Shaping a minibinder for a FlgD/Vpr Ig-like domain

The surface we are looking at is a patch of strands and neighboring loops, where hydrophobic side chains lie beside positively charged ones. It belongs to a FlgD/Vpr Ig-like domain-containing protein from a Poribacteria bacterium, and a 69-residue, three-helix minibinder covers it.

Here is the target: MQRAFTIKEIEYNQIPEGSRLLANYPNPFNPETWIPFEIDYQSEVVITIYDISGKPVRTIDIGFQHAGLYTSRTRAVYWDGKSDLGEQVASGIYFYSISAENSKSPFSATRRMVILK

Here is the starting binder: QEIEAENLAQLAGMKAEFEKEGKEKYTKAEQRRLKRQVEEVFIGDPEMSPEVKALAREVVSVLEDLIAQ

Structure prediction before any mutation:
Amino acid sequence: MQRAFTIKEIEYNQIPEGSRLLANYPNPFNPETWIPFEIDYQSEVVITIYDISGKPVRTIDIGFQHAGLYTSRTRAVYWDGKSDLGEQVASGIYFYSISAENSKSPFSATRRMVILK
Amino acid sequence: QEIEAENLAQLAGMKAEFEKEGKEKYTKAEQRRLKRQVEEVFIGDPEMSPEVKALAREVVSVLEDLIAQ
């Protein structure tokens, strides 16, 4: 059959069939979590975190990203539970949204998460 | 299916936290706020399954017991 690929080669060379926002881990979390995603086309990627009322509390702009899987702790978006002002947010239910802007298949999605400090 | 499993895991984690540390770790005001959030996000969402809503009601019940203490 084909030769075995290394884990690193599989991760970098694999383009998913579609873009997805995945469940953060751990969840619930205290104070930190990782936000995994997959993108099917090179994109400018921003993660925005909102409280239950829809008010943004944190914006994490990771800039240009190649198509691929961003699911491991070294590639997923890290959040330390702090607002844009550097303050720990209160325990509660929050939403996180991805914006993957590009010229071919722009993608956005939202999921909920729970922080319990 | 996977979304339901995720919702159930989140709620189970919340229930365990409140049962173990809720009285010592959270004020009455926080307990009331967290109760309202669970009600709005899970119980009040018509797209949530009966199983998710049932577990969410268990979480609310734990918080109500804490608030009453």

The binder's first helix runs past target R111, R112, V114 and L116, while its second covers target I52 and I93. Each candidate is made from the parent, the best design so far. All structures and binding effects here are model predictions, not experimental findings.

1. F42I is likely a major setback. In the parent, F42 on helix 2 rests against target I93 and R112; with isoleucine, no reliable bound arrangement emerges. A flat ring probably spans these side chains better than a short, branched group. We keep the parent.

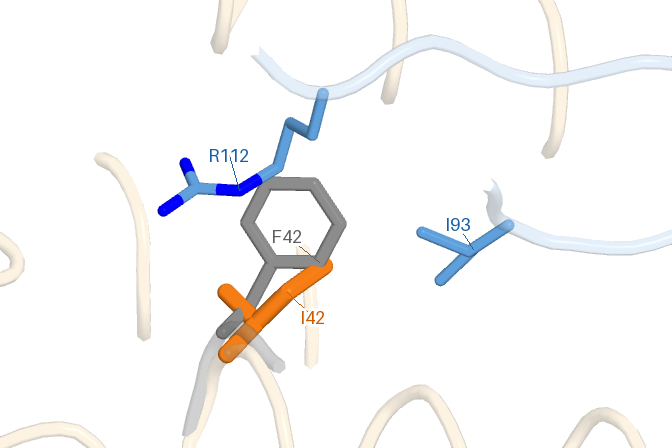
F42I is overlaid on the parent's pose, with the old side chain gray, the new one orange, and target I93 and R112 blue. Each close-up shows one of several predicted models, with close polar atoms joined by dashes; some don't hold up in repeat predictions, and the text doesn't count them.

2. K25E+L34G+Q37E+E40K, compared with the parent, is predicted to reduce affinity sharply. Binder K25 on helix 1 and Q37 on helix 2 normally hydrogen-bond to the backbone of target K117 and I93, respectively. This candidate cannot be placed reliably, and we drop it. Glutamate cannot donate hydrogen bonds, and glycine may loosen helix 2, but these effects are inseparable here.

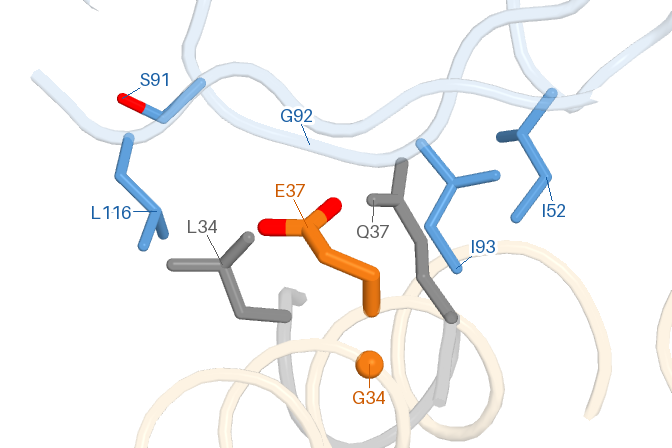
Q37E and L34G appear with target I52, S91, G92, I93 and L116.

3. Carrying E51K, the binder is expected to bind better than the parent. This helix 3 position makes no lasting target contact with either charge, and binder Y26 loses its hydrogen bond to the backbone of target K117. The contacts do not explain the gain. This becomes our parent.

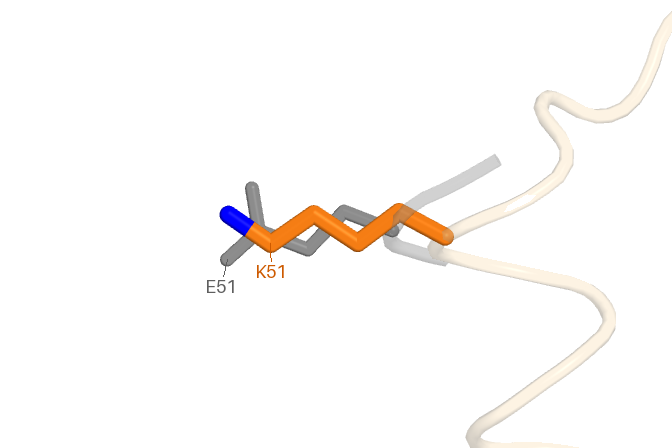
E51K is shown with no target residue near enough to draw.

4. F42Y is likely a wash. Tyrosine lies against target I93 and R112 as phenylalanine does, supporting the idea that the ring matters. Elsewhere, binder E6 gains contact with target A23, and binder Q10 loses a hydrogen bond to target R112. We stay with F42.

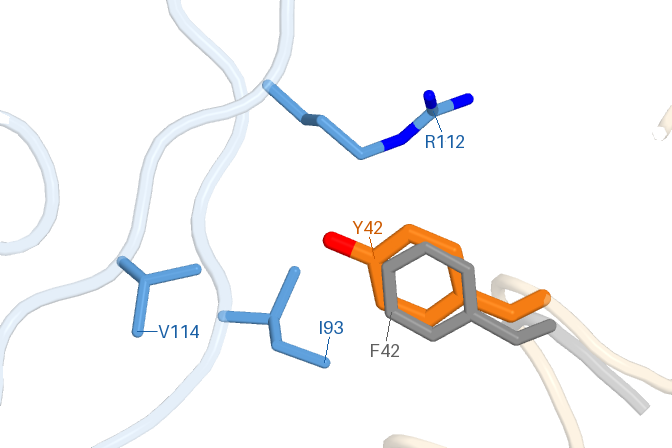
F42Y appears beside target I93, R112 and V114.

5. E6K+Y26V+V41H+F42Y is predicted to bring affinity far below the parent's, and we discard it. Binder E6 on helix 1 had a salt bridge with target R111, and V41 on helix 2 nestled against target I93 and R112. Now no convincing complex forms. Charge repulsion or a poorly fitting histidine could contribute; F42Y alone was tolerated.

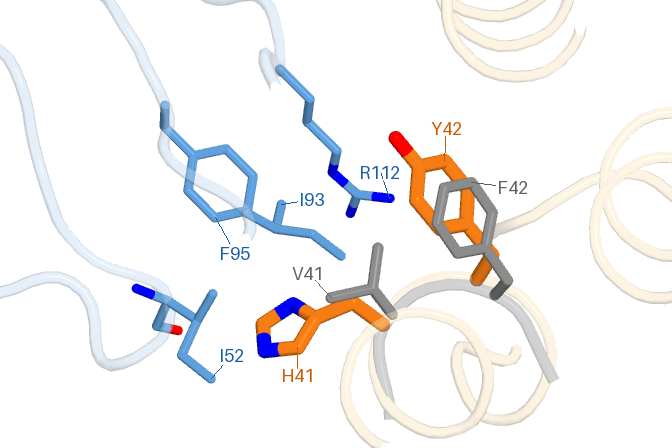
V41H and F42Y are shown with target I52, I93, F95 and R112.

6. Carrying N7Y+Q10E+M14Y+V41K, the binder is modelled to bind far worse, with no dependable placement. On the parent's first helix, N7 and Q10 hydrogen-bond to target R112, and M14 meets target V114. Bulky tyrosines may disrupt this, while lysine at binder position 41 would bring charge against hydrophobic target I93. The parent stands.

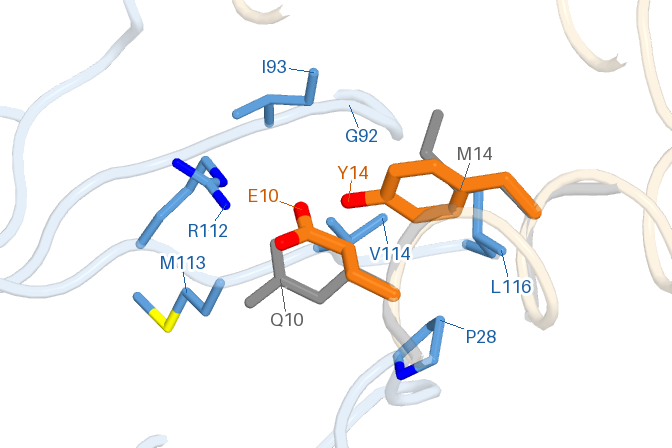
M14Y and Q10E are overlaid on the parent's pose near target P28, R112, V114 and L116.

7. N7D is likely an improvement. On helix 1, a hydrogen bond to target R112 becomes a salt bridge. Aspartate is about the size of asparagine, so the added negative charge is the plausible cause. Binder E6 and V41 also gain contact with target A23 and I52, respectively, while binder Q10 loses a hydrogen bond to target R112. We carry N7D forward.

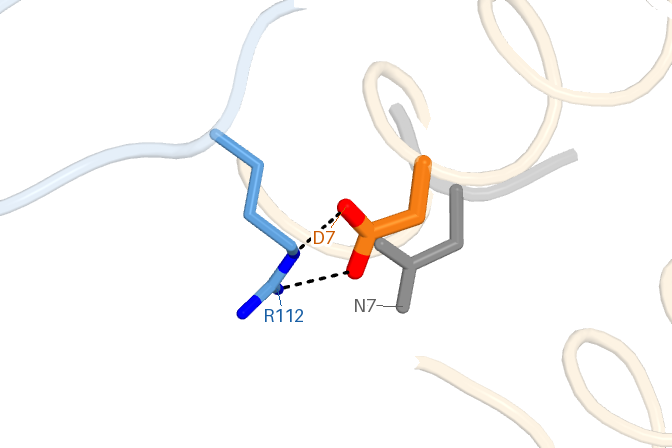
N7D appears with target R112.

8. G44A, compared with the parent, is predicted to preserve affinity. Alanine generally suits a helix better than glycine, but neither steadily engages the target from this spot on helix 2. The parent is unchanged.

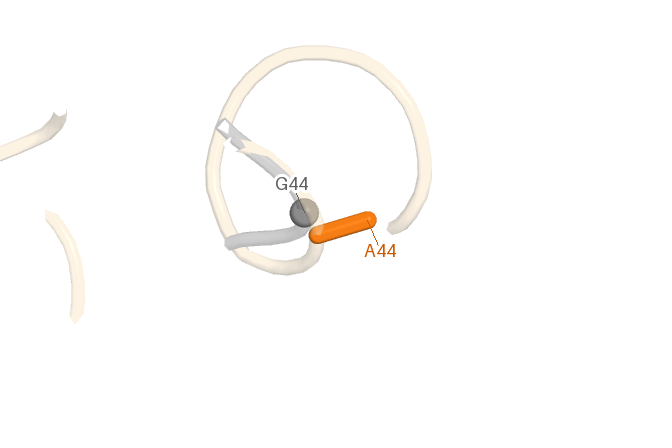
G44A is shown without any target residue in drawing range.

9. Carrying E6V+G44A+E47T+S61G, the binder is expected to bind better. Only position 6 steadily contacts the target: valine keeps the packing against target A23 but gives up glutamate's hydrogen bond to target N27. A small nonpolar group may suit that alanine. G44A alone changed little, but loop mutation E47T or helix 3 mutation S61G could contribute, so credit remains open. All four enter the parent.

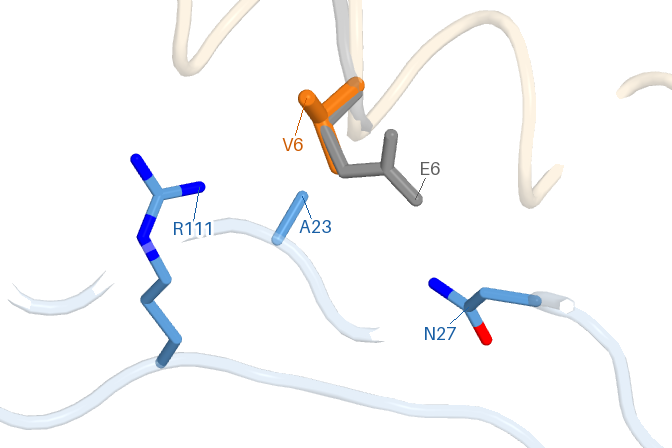
E6V appears among target A23, N27 and R111.

10. Y26M is likely a setback. The binder's loop tyrosine grazes target S91, L116 and K117, whereas methionine holds no lasting contact. Binder M14 and L34 gain packing against target L116, but binder K25 loses its hydrogen bond to the backbone of target K117. Perhaps the ring helps position this end of the binder. We keep Y26.

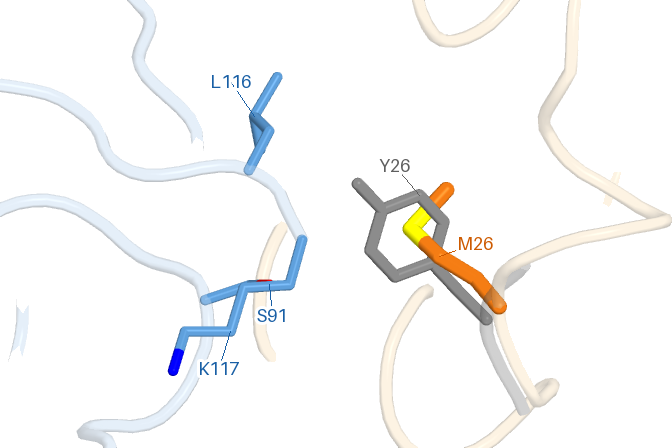
Y26M is shown with target S91, L116 and K117.

11. M14F+E17V+E40D+V41K, set against the parent, is predicted to weaken binding greatly, so we leave it behind. Binder M14 and E17 on helix 1 had covered target V114 and L116, and binder V41 had covered target I52 and I93. No trustworthy complex remains to inspect. Lysine again faces a hydrophobic patch, though the reshaped first helix may matter too.

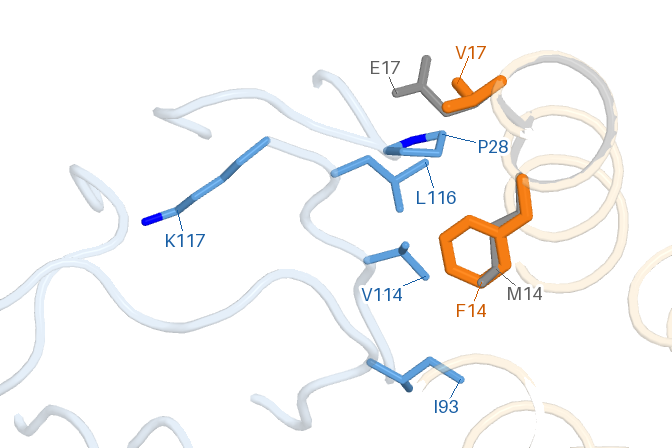
M14F and E17V are overlaid on the parent's pose near target V114, L116 and K117.

12. Carrying E2H+F18Y+Q37E+E40L, the binder is computed to bind much worse, and its position becomes uncertain. In the parent, E2 on helix 1 pairs with target R111, F18 leans on target L116, and Q37 bonds to the backbone of target I93. Losing a charge pair or a hydrogen-bond donor could each hurt, as could adding a hydroxyl beside leucine. None is kept.

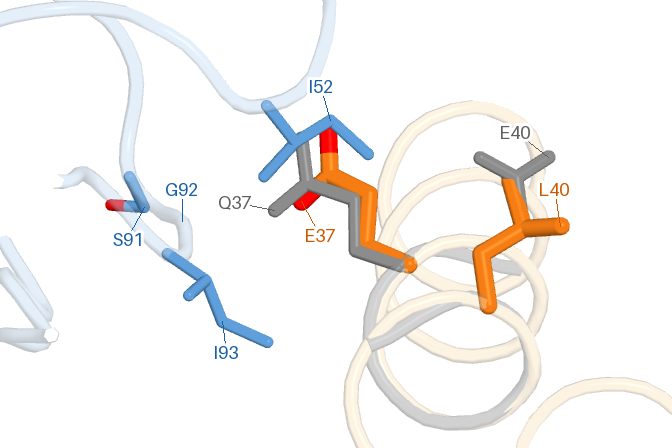
Q37E and E40L are overlaid on the parent's pose beside target I52, S91, G92 and I93.

13. I3V is likely neutral. Either side chain only brushes target R111 and R112 from helix 1, so trimming a carbon presumably costs little. We retain I3.

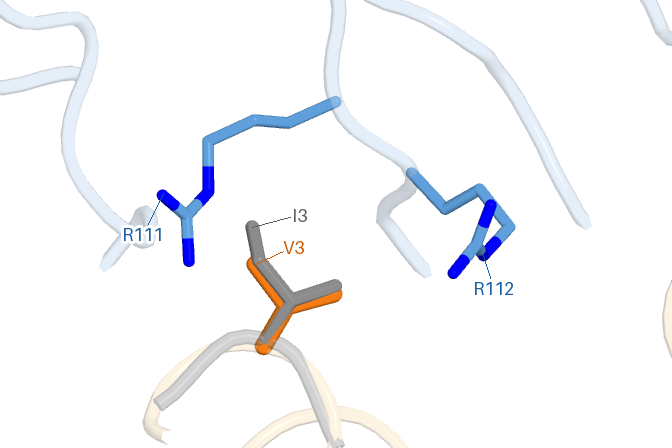
I3V appears near target R111 and R112.

14. L34F, compared with the parent, is predicted to reduce affinity. Leucine on helix 2 skims target S91 and G92; phenylalanine presses against both and reaches target L116. Binder Y26 also gains a hydrogen bond to the backbone of target K117, and binder V41 meets target R112. These added contacts do not explain the loss, though the ring may crowd the site. L34 stays.

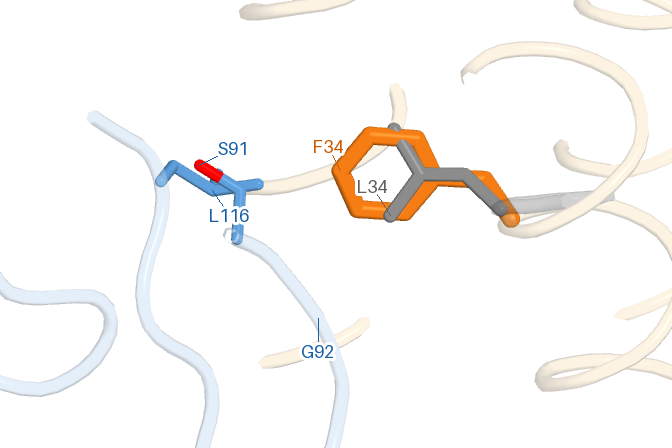
L34F is shown with target S91, G92 and L116.

15. Carrying F18H+Y26I+V41L+M48F, the binder is expected to bind far worse, with no clear docking arrangement. Histidine puts a more polar ring where binder F18 met target L116, and leucine may fit target I52 and I93 less neatly than valine. Binder loop residues Y26 and M48, both in slight contact before, change too, so the cause is unresolved. We keep the parent.

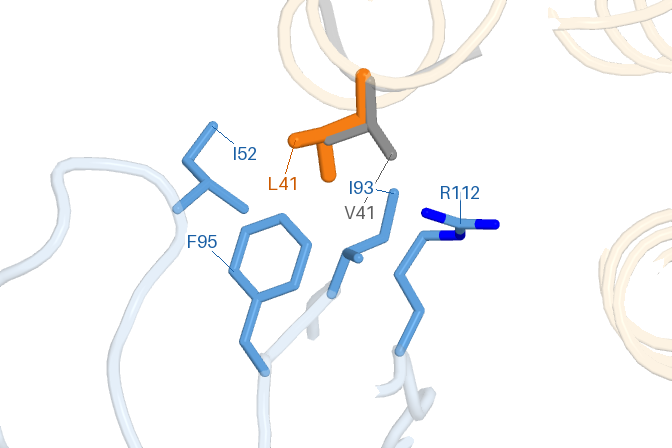
V41L is overlaid on the parent's pose among target I52, I93, F95 and R112.

16. D7S+Q10M+V41L+M48F is likely a severe setback, and we set it aside. It removes binder D7's charge opposite target R112 and replaces binder Q10, which lay against target V114. No credible complex results. The missing salt bridge is a reasonable suspect, but V41L and M48F also appeared in the previous candidate.

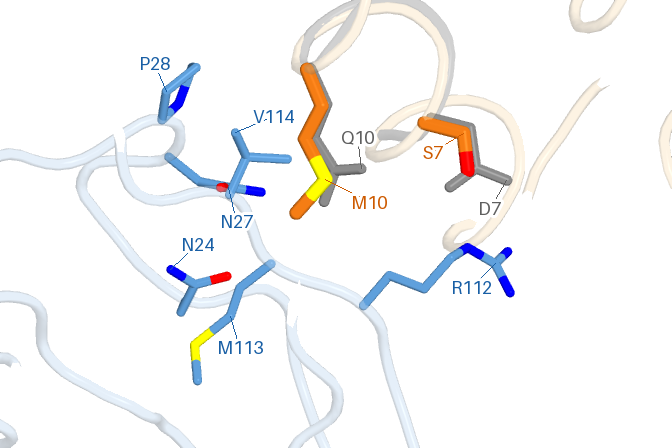
Q10M and D7S are overlaid on the parent's pose near target N27, R112 and V114.

17. D7N, compared with the parent, is predicted to reduce affinity drastically. The salt bridge to target R112 reverts to a hydrogen bond, again suggesting that the charge matters. The loss is more pronounced than the earlier gain from N7D, perhaps because the binder has since changed. D7 stays.

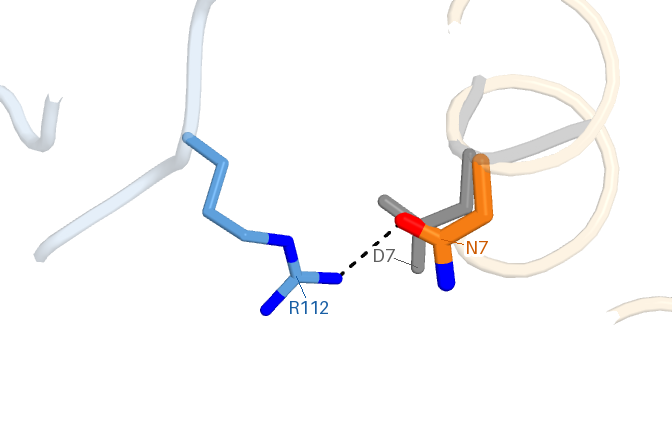
D7N appears beside target R112.

The best design overall is candidate 9, which carries E6V+N7D+G44A+E47T+E51K+S61G. It is predicted to bind far better than the starting binder, with a confidently modelled interface.

Here is its sequence: QEIEAVDLAQLAGMKAEFEKEGKEKYTKAEQRRLKRQVEEVFIADPTMSPKVKALAREVVGVLEDLIAQ

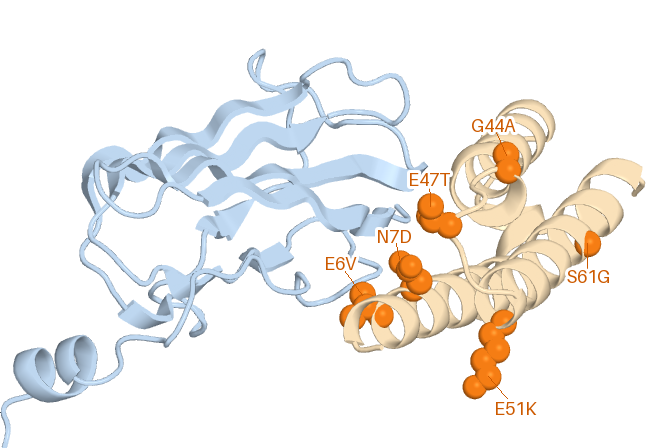
The whole final complex shows the target in pale blue and the binder in pale orange, with side chains that differ from the start as orange spheres.

So what does this target want? Most clearly, the predictions favor aspartate at binder position 7, opposite target R112, and an aromatic ring at 42, against target I93 and R112. In the favored design, binder E2 pairs with target R111, and binder V6 rests on target A23. Binder Q10 and M14 cover target V114, binder E17 and F18 cover target L116, and the binder's compact, nonpolar V41 meets target I52 and I93. The binder's hydrogen-bond donors K25, R33 and Q37 reach the target backbone at K117, S91 and I93, respectively.

On the binder, the predictions argue against neutralizing position 7, or putting isoleucine at 42, methionine at 26 or phenylalanine at 34. They also disfavor glutamate at 37 and larger or charged residues at 41, though we see those only alongside other mutations. And they favor lysine at 51, away from the interface, a reminder that contacts alone do not tell us how a candidate will fare.